# Nanobody design against a DUF2577 domain-containing protein

The site on this DUF2577 domain-containing protein poses a mixed chemical problem. Phenylalanines and a leucine offer a nonpolar surface, while the loops beside them, built largely from glycine, glutamine and asparagine, present backbone and side-chain groups that need hydrogen-bond partners. A binder, here a nanobody of 119 residues, has to accommodate both. All structures and binding effects described here are computed, and none is measured.

Target sequence: MLDIIKKASLSAVGSTNPVAVQYGTVTSVHPLEVNVDQRFSLTEDFLVVGESMTEYKLTISGEEYIIRKGLAIGDTVLLIRYQGGQTYLVLDRLVKHHDSAGRND

Starting nanobody: QVKLQESGGGLVQPGGSLRLSCASSVPLLDNQFLGWYRQAPGKQRELVAGIRGKTATIYADSVKGRFTISRDDAKNTVFLQMNSLTTEDTAVYYCNAEGILYGRYYDYWGQGTQVTVSS

Numbering runs sequentially along each chain and follows no antibody scheme. Every change is made in the binder, and each variant is built on and compared with the working design, meaning the best one so far.

## 1. Aspartate in place of Tyr59

With aspartate in place of Tyr59, the complex shows impaired predicted binding. The tyrosine, in the binder's CDR2 loop, only grazes target Phe40 and Ser41, and the variant has no reliably modelled pose. So slight a contact does not explain the loss, though a charge may be unwelcome here. Tyr59 stays.

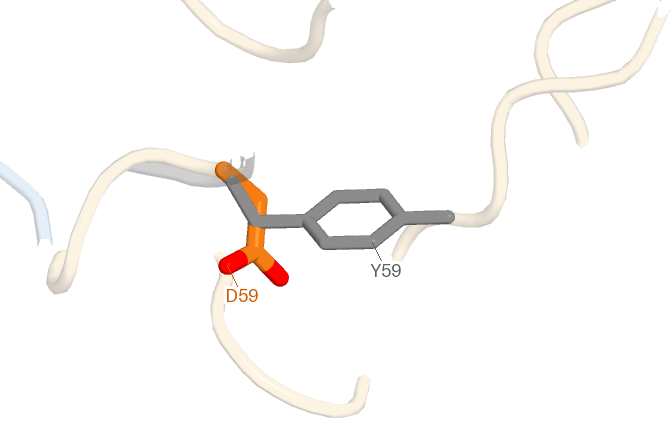
Aspartate in place of Tyr59, overlaid on the earlier pose, with the old side chain gray, the new one orange and no target residue (blue in other close-ups) near enough to draw. These views use one predicted model apiece and draw its polar contacts as dashes; the discussion ignores those that don't recur across predictions.

## 2. Asparagine in place of Arg52, glutamine in place of Asp107

Judged against the working design, the modelled hold of this Asn52/Gln107 variant is far looser. Arg52, in CDR2, hydrogen-bonds to target Thr87 and the backbone of Asp45 and Gly85, and rests against Phe46 and Gly85. Asp107, in CDR3, just brushes the target from Ser15 to Asn17. The variant cannot be placed confidently. Asparagine probably lacks arginine's reach, but the two effects are not separated, and neither change is kept.

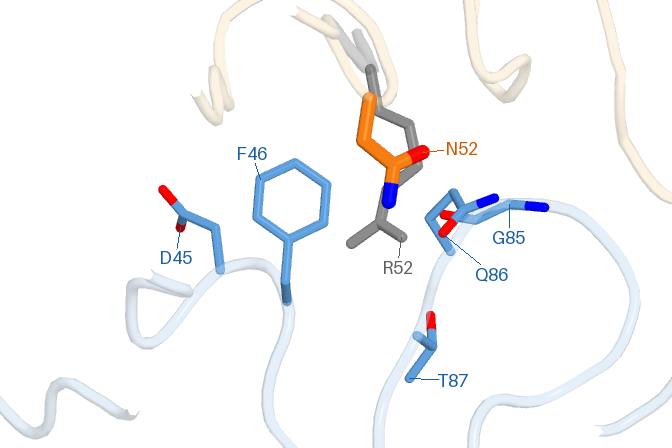
Asparagine in place of Arg52, overlaid on the earlier pose near target Asp45, Phe46, Gly85 and Thr87.

## 3. Leucine in place of Phe33, serine in place of Gly99

Leucine at 33 together with serine at 99 produces much looser predicted binding. Phe33, in CDR1, lies against target Phe46, Gly85 and Gln86, while Gly99, in CDR3, skims Gly84 and Gly85. No dependable pose emerges. Losing the ring could reduce packing, and adding a side chain at 99 could crowd the target loop. Both changes are dropped.

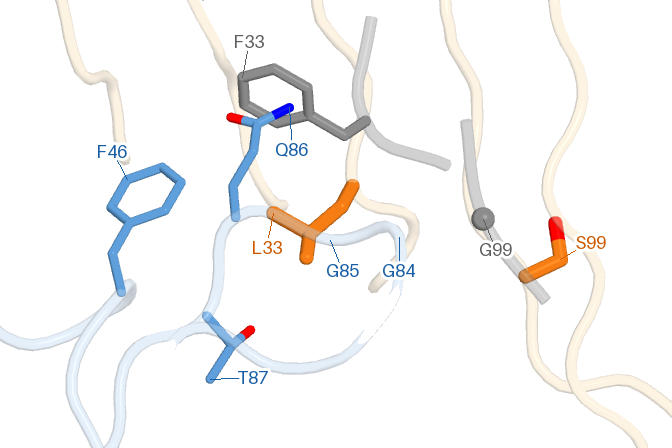
Leucine in place of Phe33 and serine in place of Gly99, with target Phe46 and Gly84 to Thr87.

## 4. Glutamate in place of Tyr105, tyrosine in place of Asp107

The variant assessed here carries Glu105 and Tyr107, and its computed binding is far weaker than the working design's. Tyr105, in CDR3, covers target Thr16, Asn17, Gln83 and Gly84, whereas Asp107 hardly meets the target. The new arrangement is uncertain. Glutamate may be a poor substitute for a broad ring, or tyrosine may be too bulky at 107. Neither is carried forward.

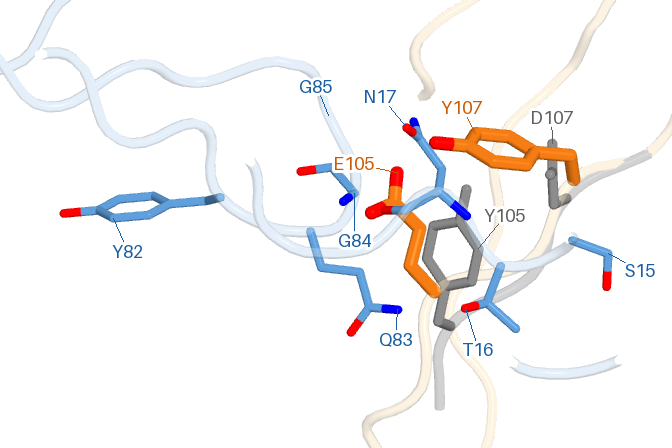
Glutamate in place of Tyr105 and tyrosine in place of Asp107, overlaid on the earlier pose near target Ser15 to Asn17 and Tyr82 to Gly85.

## 5. Leucine in place of Phe33

Following the change to leucine at 33 alone, predicted binding is impaired. With the ring gone from target Phe46, Gly85 and Gln86, no convincing pose is found, which suggests that hydrophobicity is not enough. The loss is smaller than in variant 3, so serine at 99 probably adds harm there. Phe33 stays.

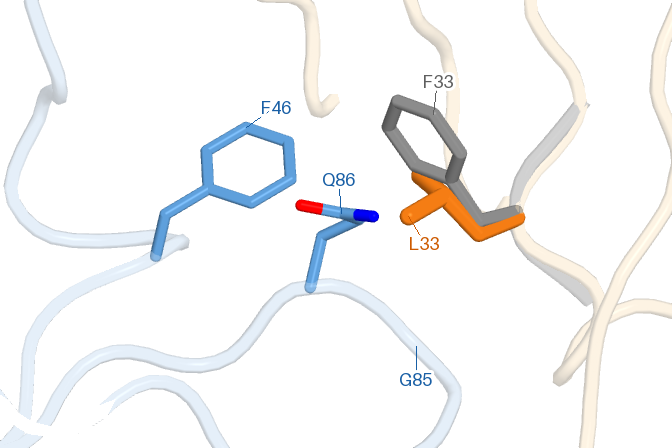
Leucine in place of Phe33, overlaid on the earlier pose near target Phe46, Gly85 and Gln86.

## 6. Isoleucine in place of Tyr59

Against the working design, the Ile59 variant's modelled hold is firmer. Isoleucine grazes target Phe40 and Ser41 just as tyrosine does, so contacts do not account for the gain. Its branched, nonpolar side chain favors an extended backbone, which aspartate tends not to, and may steady neighboring binder Ile58 against the target. Ile59 joins the working design.

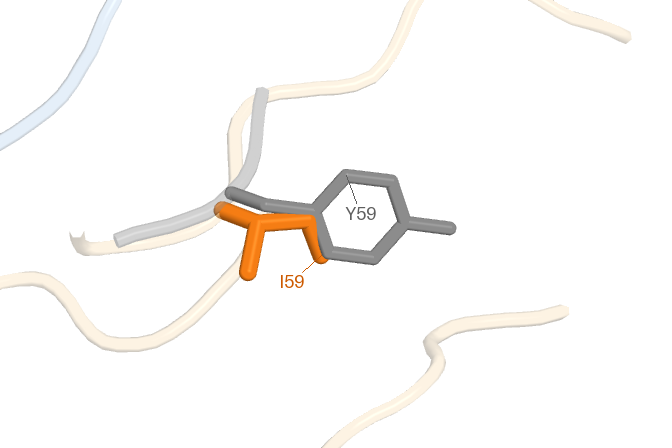
Isoleucine in place of Tyr59, with no target residue near enough to draw.

## 7. Arginine in place of Thr57

Arginine in place of Thr57 produces tighter predicted binding. Old and new side chains at this CDR2 position both make only glancing contact with target Phe46. Elsewhere, binder framework residue Trp109 gains a hydrogen bond to the backbone of target Ser15. The benefit may therefore come indirectly, through a small shift in how the nanobody sits. Arg57 is kept.

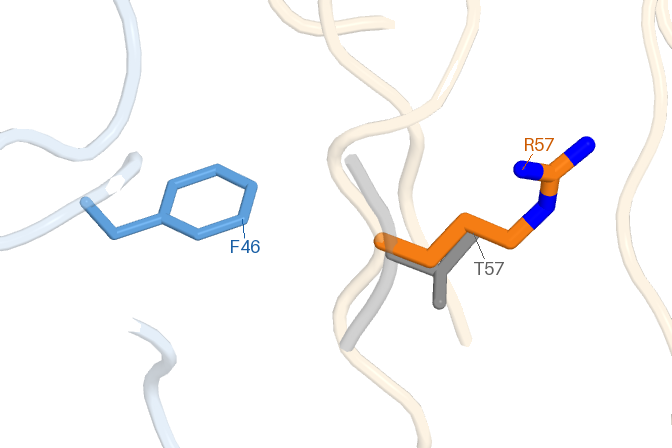
Arginine in place of Thr57, beside target Phe46.

## 8. Valine in place of Ile100

The Val100 variant is computed to bind about on par with the working design. Ile100, in CDR3, presses on target Gly84, while the shorter valine only brushes Gln83 and Gly84. Binder Asp107 also loses the packing it has on Thr16 in the working design, and Trp109 loses its bond to Ser15. These contacts seem either dispensable or compensated. Ile100 remains.

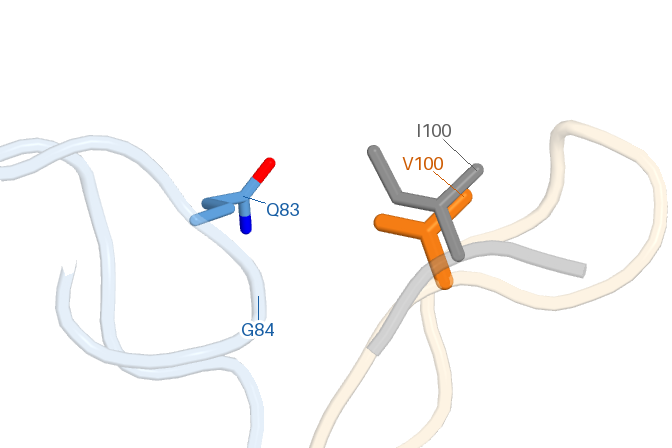
Valine in place of Ile100, beside target Gln83 and Gly84.

## 9. Glutamine in place of Phe33

With glutamine in place of Phe33, the complex shows severely impaired predicted binding. The contacts with target Phe46, Gly85 and Gln86 give way to an unresolved pose. A flexible, polar side chain presumably offers neither the shape nor the nonpolar surface that Phe46 needs in a partner. The change is discarded.

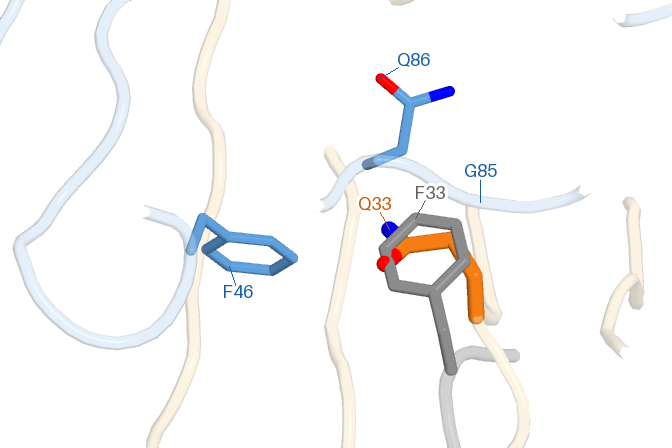
Glutamine in place of Phe33, with target Phe46, Gly85 and Gln86.

## 10. Leucine in place of both Phe33 and Ile58

Judged against the working design, this double-leucine variant's modelled hold is far looser. Ile58, in CDR2, nestles among target Phe40, Leu42 and Phe46, the last of which also meets binder Phe33. The variant has no trustworthy pose. Leucine at 33 alone costs less in variant 5, hinting that the branching at 58 matters too, although that comparison uses an earlier working design. Neither change stays.

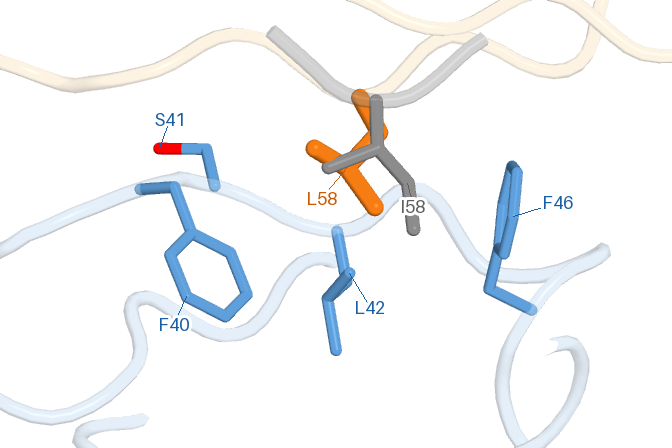
Leucine in place of Ile58, with target Phe40, Ser41, Leu42 and Phe46.

## 11. Phenylalanine in place of Tyr105

Phenylalanine in place of Tyr105 produces roughly equivalent predicted binding. In the working design, tyrosine hydrogen-bonds to the backbone of target Thr16 and lies on Thr16, Gln83 and Gly84. Phenylalanine lacks the hydroxyl and settles against Ala12, Ser15 and Gln83.

The binder also loses its hydrogen bonds from Tyr37 to Gln86 and from Trp109 to Ser15, along with the packing of Asp107 on Thr16. The ring's new contacts may offset these losses. Tyr105 is retained.

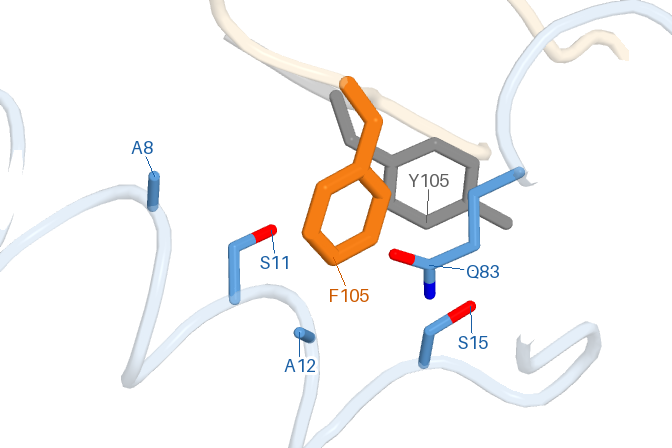
Phenylalanine in place of Tyr105, with the old binder overlaid on the new pose near target Ala12, Ser15 and Gln83.

## 12. Asparagine in place of Ile58, phenylalanine in place of Asp107

Here the variant carries Asn58 and Phe107, and its computed binding is much weaker than the working design's. Ile58 sits on target Phe40, Leu42 and Phe46, and Asp107 on Thr16, but the replacements cannot be placed reliably. An amide on that nonpolar patch would probably lack hydrogen-bond partners, though the large ring at 107 could also be responsible. Both are dropped.

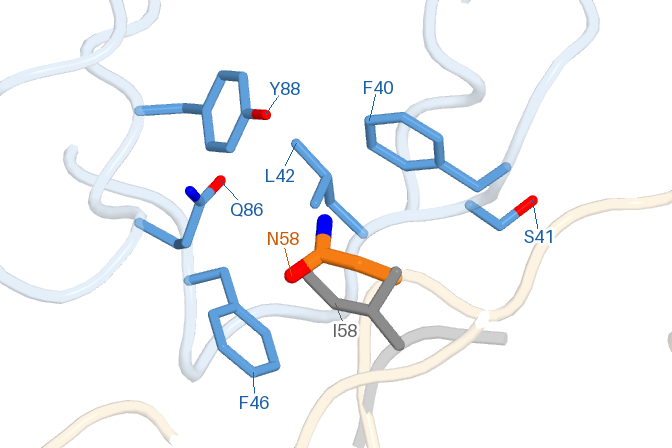
Asparagine in place of Ile58, overlaid on the earlier pose near target Phe40, Leu42 and Phe46.

## 13. Isoleucine in place of Phe33, valine in place of Ile58

Following the changes to Ile33 and Val58, predicted binding is greatly impaired. Both original residues bear on target Phe46, with Phe33 also reaching Gly85 and Gln86, and Ile58 reaching Phe40 and Leu42. No settled pose is obtained. Shrinking both side chains may leave this surface underpacked, but their shares of the loss are unknown. The working design stands.

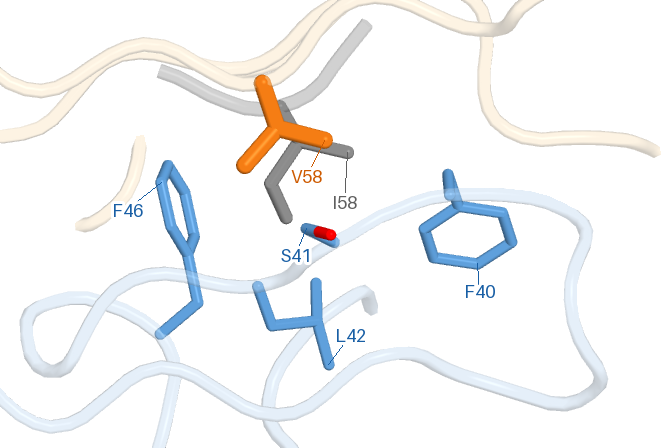
Valine in place of Ile58, with target Phe40, Ser41, Leu42 and Phe46.

## 14. Glutamate in place of Asp107

The Glu107 variant's modelled hold is neither clearly firmer nor looser than the working design's. Glutamate keeps the negative charge and rests on target Thr16 as aspartate does, while binder Tyr105 loses both its packing and its hydrogen bond there. The extra length appears tolerated but brings no advantage, so Asp107 remains.

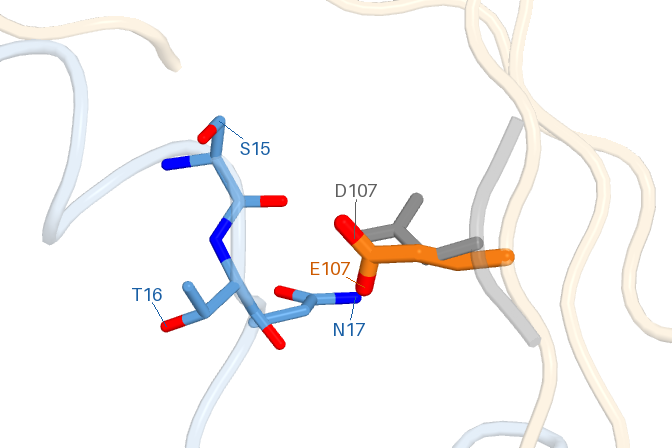
Glutamate in place of Asp107, beside target Ser15, Thr16 and Asn17.

## 15. Valine in place of Ile100, glycine in place of Asp107

Valine at 100 together with glycine at 107 produces tighter predicted binding. Valine again trades close contact with target Gly84 for a light touch on Gln83 and Gly84. Glycine gives up the contact with Thr16 and forms no lasting replacement, while binder Glu98 now packs against Gly84.

Since valine alone is neutral in variant 8, the gain points to glycine, by itself or in combination with valine. Removing the side chain may let CDR3 settle more comfortably against the target. Both changes enter the working design.

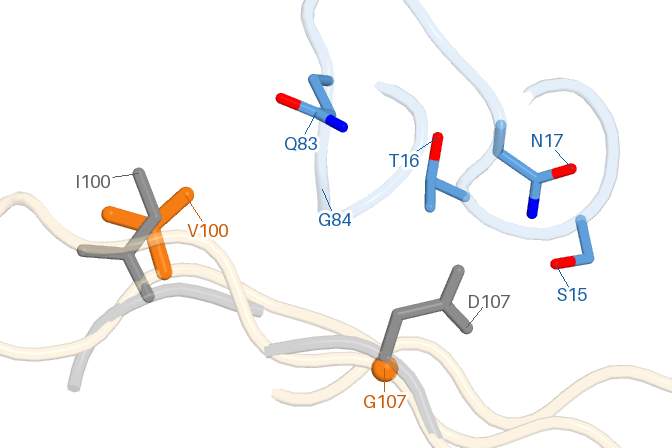
Valine in place of Ile100 and glycine in place of Asp107, with target Ser15 to Asn17, Gln83 and Gly84.

## 16. Phenylalanine in place of Arg52

The Phe52 variant's computed binding is far weaker than that of the working design. Arginine lies on target Phe46 and bonds to Thr87 and the backbone of Asp45 and Gly85, whereas the variant has no credible pose. A ring could in principle pack against Phe46, but it cannot supply those hydrogen bonds, which likely explains the loss. Arg52 stays.

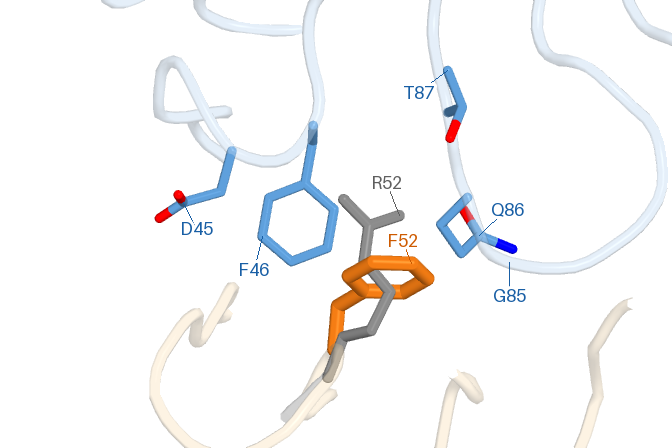
Phenylalanine in place of Arg52, overlaid on the earlier pose near target Asp45, Phe46, Gly85 and Thr87.

## 17. Tyrosine in place of Phe33

With tyrosine in place of Phe33, the complex shows impaired predicted binding. Tyrosine meets the same target residues, Phe46, Gly85 and Gln86, so the contacts alone do not explain the decline. The added hydroxyl may be crowded or buried without a partner, in keeping with a site that is particular about both shape and polarity. Phe33 is retained.

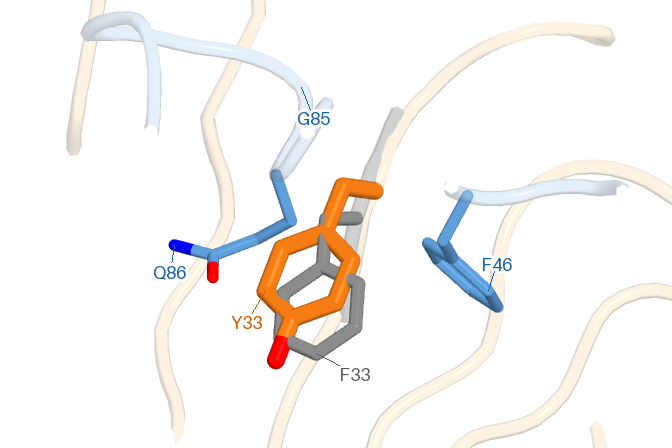
Tyrosine in place of Phe33, with target Phe46, Gly85 and Gln86.

## 18. Aspartate in place of Arg52

Judged against the working design, the Asp52 variant's modelled hold is far looser. Arginine's links to target Asp45, Gly85 and Thr87 give way to an uncertain pose. Aspartate is short, cannot donate hydrogen bonds to backbone carbonyls and may be repelled by Asp45. Like the other replacements at 52, it lacks the long, positively charged donor that seems to be needed. It is not kept.

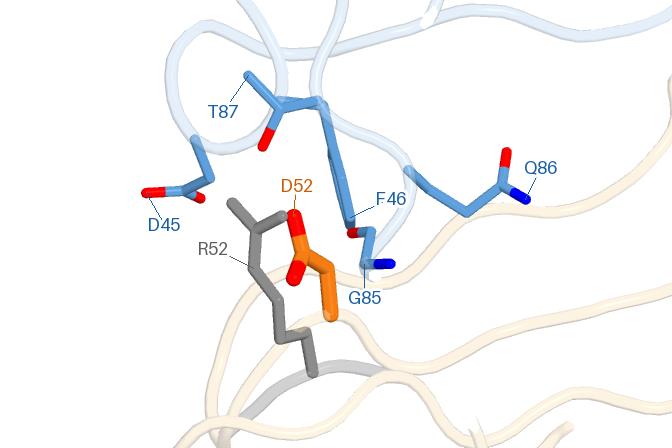
Aspartate in place of Arg52, overlaid on the earlier pose near target Asp45, Phe46, Gly85 and Thr87.

## The resulting design

The best design overall is variant 15, with arginine in place of Thr57, isoleucine in place of Tyr59, valine in place of Ile100 and glycine in place of Asp107. It is predicted to bind far better than the starting nanobody, with moderate confidence in the modelled interface.

Final nanobody: QVKLQESGGGLVQPGGSLRLSCASSVPLLDNQFLGWYRQAPGKQRELVAGIRGKTARIIADSVKGRFTISRDDAKNTVFLQMNSLTTEDTAVYYCNAEGVLYGRYYGYWGQGTQVTVSS

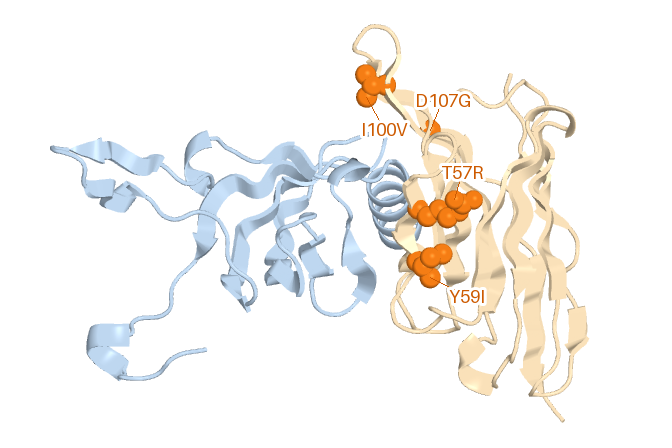
The whole final complex, with the target pale blue, the binder pale orange and the side chains that differ from the start as orange spheres.

## What this target wants from a binder

The predictions favor keeping the binder residues around target Phe46. Position 33 does best with phenylalanine, ahead of aliphatic, polar and even hydroxylated aromatic alternatives. Position 52 calls for arginine, which reaches Asp45, Gly85 and Thr87. Isoleucine at 58 suits the patch formed by Phe40, Leu42 and Phe46, although it is only ever changed alongside another residue. At 105, either tyrosine or phenylalanine serves.

Polar contacts surround this core in the final model. Binder Asp61 bonds to target Asn35 and the backbone of Arg39, Glu98 to Asn17, Gln86 and the backbone of Gly85, and Tyr37 to Asn17. Binder Arg45 and Trp109 reach the backbone of Gly14 and Ser15, respectively. None of these positions is varied, so their individual importance is untested.

The predicted gains come from the margins of the interface: arginine at 57, isoleucine at 59, and glycine at 107 paired with valine at 100. The predictions argue against replacing Phe33 or Arg52 and against aspartate at 59. With less certainty, because the evidence comes from paired changes, they also disfavor replacing Ile58, serine at 99, glutamate at 105 and large rings at 107.